Designing an antibody against ribosomal protein S24e

The target is S24e, a protein of the 30S ribosomal subunit from a Candidatus Woesearchaeota archaeon, possibly represented here by a single domain.

Target sequence: MQLTINSKKPNVLLDRTEVQGKIQFEGATPSNIILSEALSKECKSNAQLVIVKHIYTQFGTQEATFEAIVYHNLESKHKTELMTKHLKKKIDEQKKAQEATKAA

The starting antibody Fv, numbered sequentially along each chain: VH: EVQLVESGAEVKKPGSSVKVSCKASGGSIDNYFTSWVRQAPGQGLEWMGGILAIQDLTNYAQKFQGRVTITADRSTSTVYMELSGLRSEDTAVYYCARYNPNSPGSMLSLWGRGTLVTVSS VL: QSVLTQPPSASGTPGQRVTISCSGSSSNIGSYDVYWYQQLPGTAPKLLIYRNNKRPSGVPDRFSGSKSGTSASLAISGLRSEDEADYYCATWDNSLNAVVFGGGTKLTVL

Structure prediction before any mutation:
């Protein structure tokens, strides 16, 4: 797998770096774990700090683009990812309640 | 306990450059995004940019792009800000600031005391 | 001109409640958490409120923050003379890829 980073944008508020780039590979599309390990080496970090958001494959090619987050520390990662999970759960619960009301 | 220790006040002529230092005493700079924020006399705070030292990764505010250079020396735990083409409008107190690990997830919670840079003819 | 708009001044008498507004846009306050800084004369800014409404250790509970849409507000109840300072809101702006500050509010305690 060949990894190219096209953009690194530090986000000071969230104490993380937003990363975009592409991968070239043979065979199957690399997993999030494999990409996270490659990104951690490239960013002089560790895989625990990396979140792969999206891998966009192009039909009929051995290339993909990706979007990932590299947190600067575990404290910021845990807080941001925990808040995201709670917000998503709350939105899902509101959507469920809305659907139940509509069906009634 | 980490402290951000800035270099002393400077007086500069228009057209010259200034290089201000920020040493992290009692800790590392490697895994922290260190920012520079300036404040002209009687004016507000202005973010200039910063660096994630371990990756040598910078982000500069558009206003300062091309005039500011931020670097890090990880062996001395020191971040530097160099501003070129100085004008009278660049007279300000220059702060370094970053995340404080004792303040969970907080943006710019640890500050240096500031460095006064005076640009006069 | 600052990206975030604050009133340039505010005032109150001891014991009263004062609010300081911070107006932004969808690219900043509408998308990201708001932080507030207190700056006493001759000192570096101090973090007062983080993530819209949370206080760091050592900040009295008479300071509170809120956010609605693209606006944020700092409230100070039980106003004291020691609260006389400059107050700045701050957040991230995704279109500028930068930290942005309000222009600051000078609070006078009468």
């Amino acid at each position: 797998m060949q990894l190219t980073i096209n953009s690194k944008k530090p986000n000071v508020l969230l104490d993380r770096t937003e990363v975009q780039g592409k991968i070239q590979f043979e065979g199957a599309t690399p997993s999030n774990i494999i990409l996270s390990e490659a990104l951690s080496k490239e960013c002089k970090s560790n895989a625990q700090l990396v979140i792969v958001k999206h891998i966009y494959t192009q039909f009929g090619t051995q290339e993909a683009t990706f979007e990932a987050i590299v947190y600067h520390n575990l404290e910021s990662k845990h807080k941001t990812e925990l808040m995201t999970k709670h917000l998503k759960k709350k939105i899902d619960e509101q959507k469920k309640a809305q659907e139940a009301t509509k069906a009634a | 306990e980490v402290q951000l220790v800035e270099s002393g006040a400077e007086v500069k002529k228009p057209g010259s450059s200034v290089k201000v230092s920020c040493k992290a005493s009692g800790g590392s700079i490697d895994n922290y995004f260190t920012s520079w924020v300036r404040q002209a006399p009687g004016q507000g705070l202005e973010w200039m940019g910063g660096i994630l030292a371990i990756q040598d990764l910078t982000n500069y505010a558009q206003k300062f792009q091309g005039r500011v250079t931020i670097t890090a020396d990880r062996s001395t735990s020191t971040v530097y800000m160099e501003l070129s083409g100085l004008r009278s409008e660049d007279t300000a107190v220059y702060y370094c600031a970053r995340y404080n690990p004792n303040s969970p997830g907080s943006m710019l919670s640890l500050w240096g005391r500031g460095t006064l840079v005076t640009v006069s003819s | 001109q600052s990206v975030l708009t604050q009133p340039p001044s505010a005032s109150g008498t001891p014991g009263q409640r004062v609010t300081i507004s911070c107006s932004g846009s969808s690219s900043n306050i509408g998308s990201y958490d708001v932080y507030w800084y207190q700056q006493l004369p001759g000192t570096a800014p101090k973090l007062l409120i983080y993530r819209n409404n949370k206080r760091p250790s050592g900040v009295p509970d008479r300071f509170s923050g809120s956010k609605s849409g693209t606006s944020a507000s700092l409230a100070i109840s039980g106003l004291r003379s020691e609260d006389e300072a400059d107050y700045y809101c701050a957040t991230w702006d995704n279109s500028l890829n930068a930290v942005v500050f309000g222009g600051g509010t000078k609070l006078t305690v009468l």

The site centres on target residues K8 to D15, where a hydrophobic stretch containing P10, V12 and L13 lies between charged side chains. T17, C43, K44, H72, N73 and the helical E75 and K79 also contribute. All structures and binding changes here are computed, not measured in a laboratory.

In round 1, what does heavy L57I/P104T do?

Result: The pair is predicted to impair binding, so the starting design stays. Heavy L57 rests against target K8 and P10, and the backbone of heavy P104 hydrogen-bonds to target K79. The variant cannot be placed reliably, leaving the cause unclear.

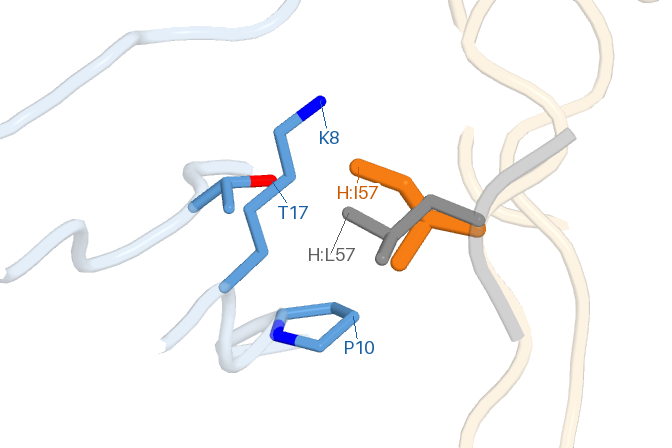
Heavy L57I near target K8, P10 and T17, with the old side chain gray, the new one orange and target residues blue. In every panel, a dashed line is a polar contact in that particular model; the discussion ignores those that don't recur across predictions.

How does heavy Y99R/S103G fare in round 2?

Result: Computed binding goes up sharply, and both mutations are kept. In CDR-H3, Y99 only grazes target D15, N73 and E75, whereas R99 forms salt bridges with D15 and E75. Position 103 has no lasting contact either way. Matching a positive charge to these acids probably explains the gain, though neither mutation is tested alone.

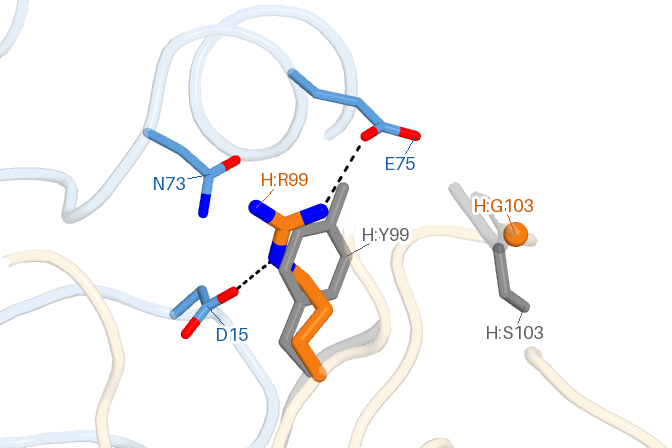
Heavy Y99R/S103G with target D15, N73 and E75.

What follows from heavy I54M/R99S in round 3?

Result: The modelled interaction gets much weaker, and the pair is dropped. Heavy I54 lies against target K44, and serine cannot reproduce the salt bridges of heavy R99. Losing that charge is a plausible cause, but no dependable pose emerges and I54M may share responsibility.

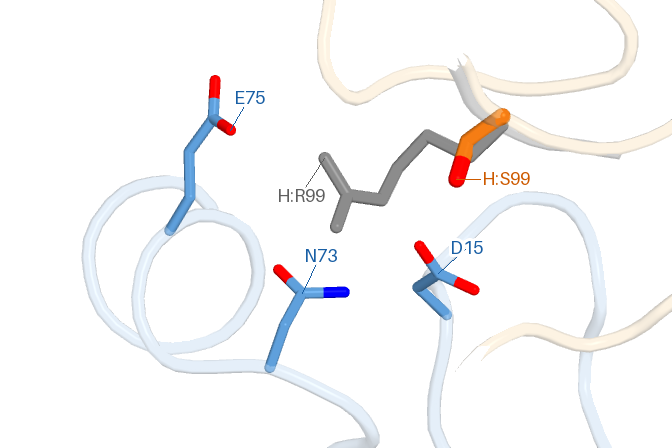
Heavy R99S, laid onto the earlier design's pose, with target D15, N73 and E75.

Round 4 tries light R51Y. What happens?

Result: It is predicted to be tolerated, with no clear gain, so R51 stays. This CDR-L2 arginine touches target K79 despite their shared positive charge. Tyrosine keeps the contact without the charge, suggesting that the repulsion costs little.

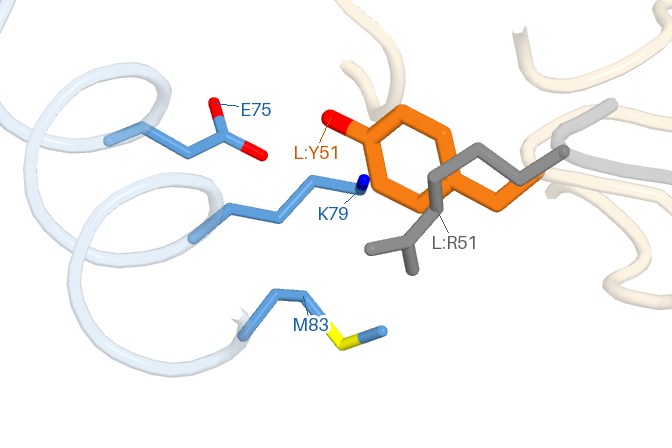
Light R51Y with target E75, K79 and M83.

What about heavy S35T with light V99I in round 5?

Result: Computed binding goes down, and neither is kept. Heavy position 35 brushes target V12 and light position 99 sits against it, both before and after. Each mutation adds a methyl group, so crowding is possible, but the contacts show no cause.

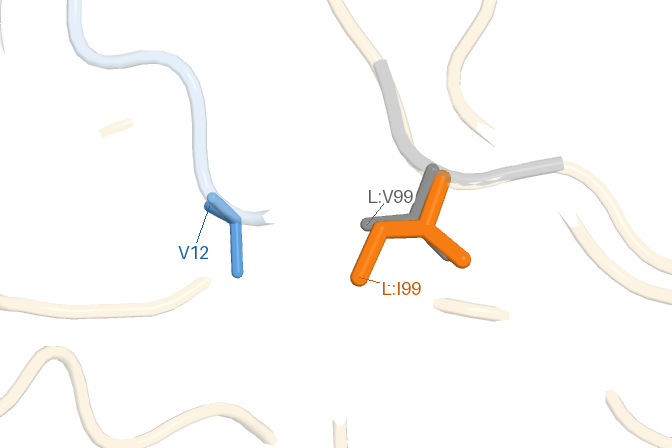
Light V99I beside target V12.

How does round 6 turn out with heavy G105R?

Result: The mutation is predicted to be damaging and is discarded. Glycine only skims target E75 and K79. Arginine lies against E75 and hydrogen-bonds to the target's L13 backbone, while heavy Q55 loses its hydrogen bond to target K8. The bulkier residue may shift the fit enough to outweigh its new contacts.

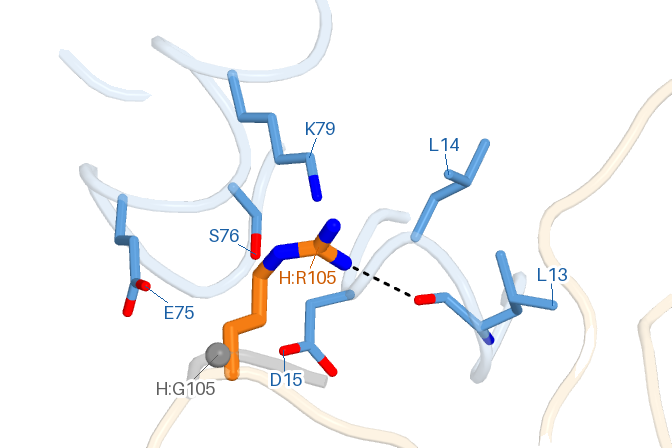
Heavy G105R among target L13, L14, D15, E75, S76 and K79.

In round 7, what comes of heavy R99F/G105P?

Result: The pair is predicted to impair binding severely and is set aside. Heavy F99 touches target D15, E75 and S76 but cannot form salt bridges, and heavy P105 meets target K79. Heavy N31 and Y32 gain contact with target N73, and heavy P101 with E75. These apparently cannot make up for the lost charge pairing, although proline may also constrain the loop.

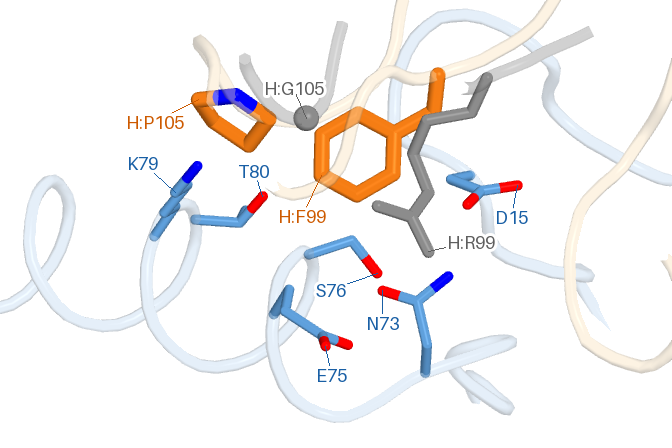
Heavy R99F/G105P with target D15, N73, E75, S76, K79 and T80.

What is the effect of light Y35M in round 8?

Result: The modelled interaction gets stronger, and M35 joins the best design so far. Both residues contact target L13 from CDR-L1. Flexible, nonpolar methionine may fit around the leucine better than a rigid ring, though the contacts alone do not show why.

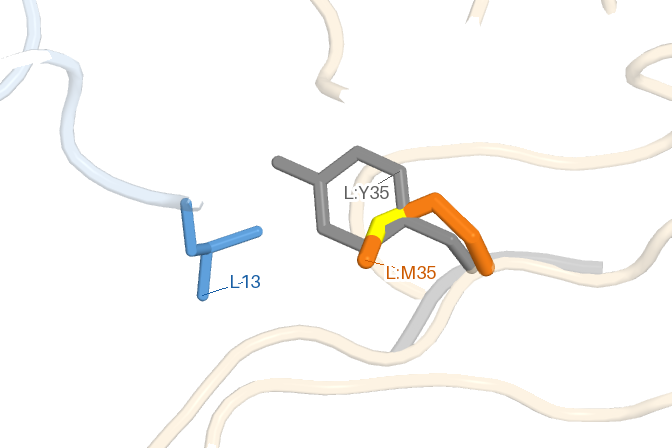
Light Y35M beside target L13.

Round 9 brings heavy N59I. How does it do?

Result: Computed binding drops steeply, so N59 stays. This CDR-H2 asparagine rests on target P10, and the variant has no trustworthy pose. The position may need a compact polar side chain despite its nonpolar neighbour.

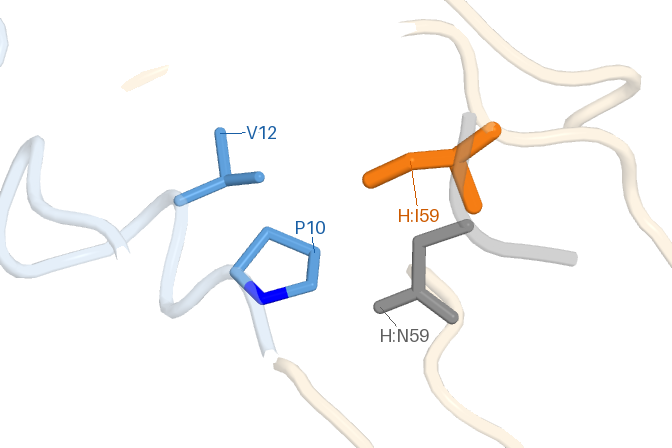
Heavy N59I with target P10 and V12.

Where does heavy F33P/I54V lead in round 10?

Result: It is predicted to be highly damaging and is not kept. Heavy F33 covers target P10 and V12, while heavy I54 meets target K44. Both replacements remove hydrophobic surface, and proline may distort CDR-H1, but the uncertain pose leaves these as guesses.

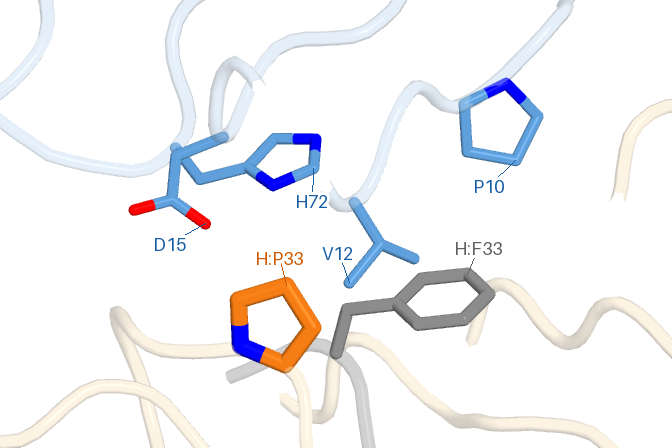
Heavy F33P with target P10, V12, D15 and H72.

What does round 11 show for heavy L52F with light N97H?

Result: Together they are predicted to improve binding, and both are carried forward. Heavy F52 retains leucine's contact with target H72, now ring against ring. Light N97 just reaches target P10, whereas H97 lies against target K9. Heavy Q55 also gains packing on target K8 and a hydrogen bond to T17. Either mutation, or both, could be responsible.

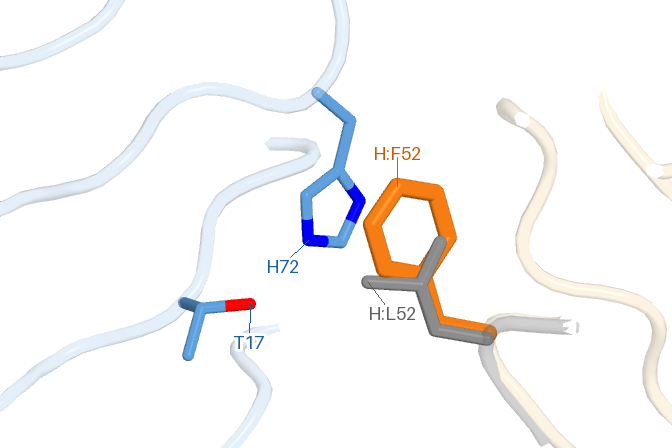
Heavy L52F with target T17 and H72.

In round 12, how does light Y32W compare?

Result: The modelled interaction gets weaker, so Y32 remains. Tyrosine contacts target L13, and tryptophan reaches both L13 and L14. The wider contact does not explain the decline, though the larger ring may fit less comfortably.

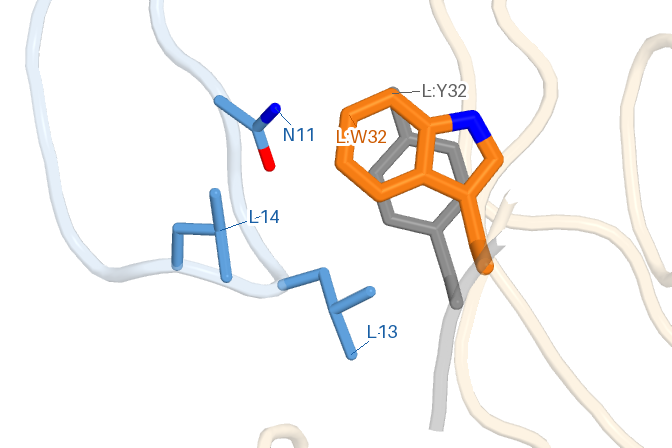
Light Y32W with target N11, L13 and L14.

What happens with heavy F52W/N59F in round 13?

Result: Computed binding falls a long way, and the pair is rejected. Heavy F52 and N59 sit against target H72 and P10 respectively, and the variant has no reliable placement. Enlarging both may overcrowd CDR-H2. As in round 9, a hydrophobic residue at heavy 59 accompanies a large loss.

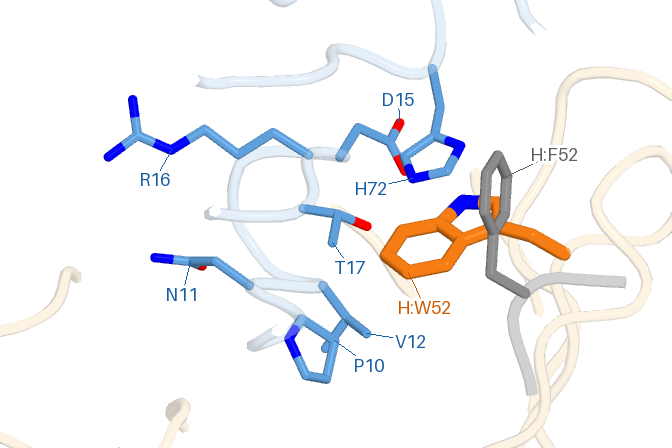
Heavy F52W with target P10, N11, V12, D15, R16, T17 and H72.

How does heavy N31K/R99S perform in round 14?

Result: It is predicted to impair binding, so the best design so far stands. Heavy N31 grazes target H72, while K31 makes a backbone hydrogen bond to target N73. Heavy S99 hydrogen-bonds to target D15, and the heavy P104 backbone to target K79. The salt bridges are gone, however, and neutral hydrogen bonds seem a poor substitute.

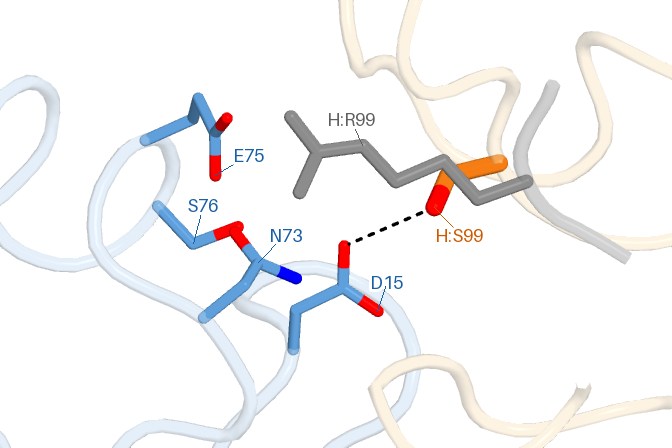
Heavy R99S with target D15, N73, E75 and S76.

What does heavy M107F do in round 15?

Result: The modelled interaction gets far weaker, and M107 is retained. Both side chains contact target V12 and L13 from CDR-H3, but with phenylalanine, heavy Q55 no longer packs against target K8. A stiff ring may displace the antibody where methionine can bend to fit.

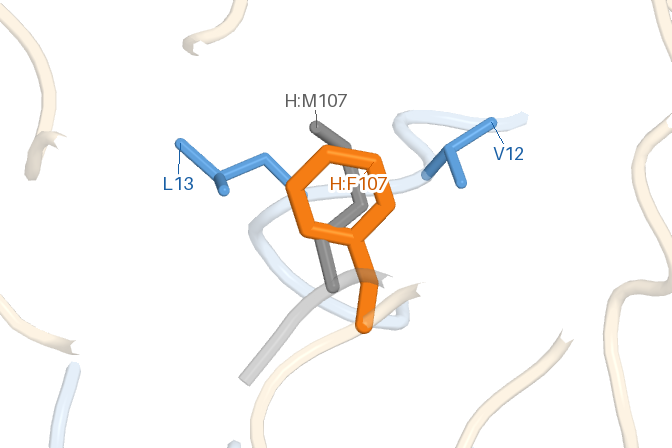
Heavy M107F with target V12 and L13.

The best design overall comes from round 11 and carries heavy L52F/Y99R/S103G and light Y35M/N97H. Its interface is confidently modelled, and its predicted binding is far better than that of the start.

Final sequences: VH: EVQLVESGAEVKKPGSSVKVSCKASGGSIDNYFTSWVRQAPGQGLEWMGGIFAIQDLTNYAQKFQGRVTITADRSTSTVYMELSGLRSEDTAVYYCARRNPNGPGSMLSLWGRGTLVTVSS VL: QSVLTQPPSASGTPGQRVTISCSGSSSNIGSYDVMWYQQLPGTAPKLLIYRNNKRPSGVPDRFSGSKSGTSASLAISGLRSEDEADYYCATWDNSLHAVVFGGGTKLTVL

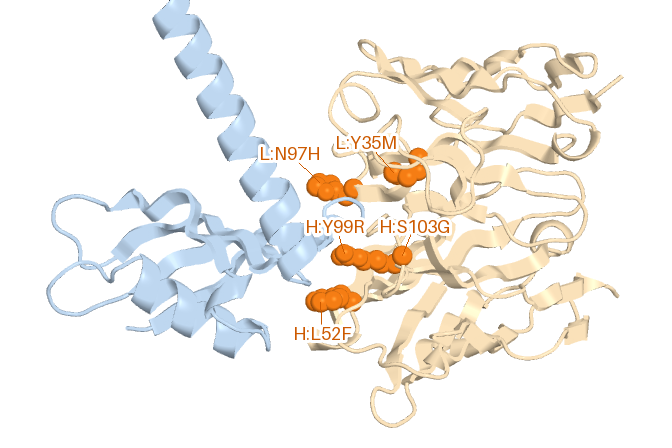
The final complex, with the target pale blue, the binder pale orange and side chains that differ from the start as orange spheres.

So what does this target want from a binder?

The predictions favor arginine at heavy 99, paired with target D15 and E75, alongside close-fitting cover for target P10, V12 and L13. That cover comes from aromatic heavy F33 and light Y32 and W92, small light V99, and flexible methionines at heavy 107 and light 35. In CDR-H2, the favored design places F52 against target H72, I54 against K44, L57 and compact N59 against P10, and polar Q55 where it can hydrogen-bond to T17 and the C43 backbone. Light H97 meets target K9.

The predictions argue against removing the charge at heavy 99, putting a hydrophobic residue at heavy 59, replacing the glycine at heavy 105, or adding bulk around target V12 and L13. Extra contacts alone do not ensure better computed binding.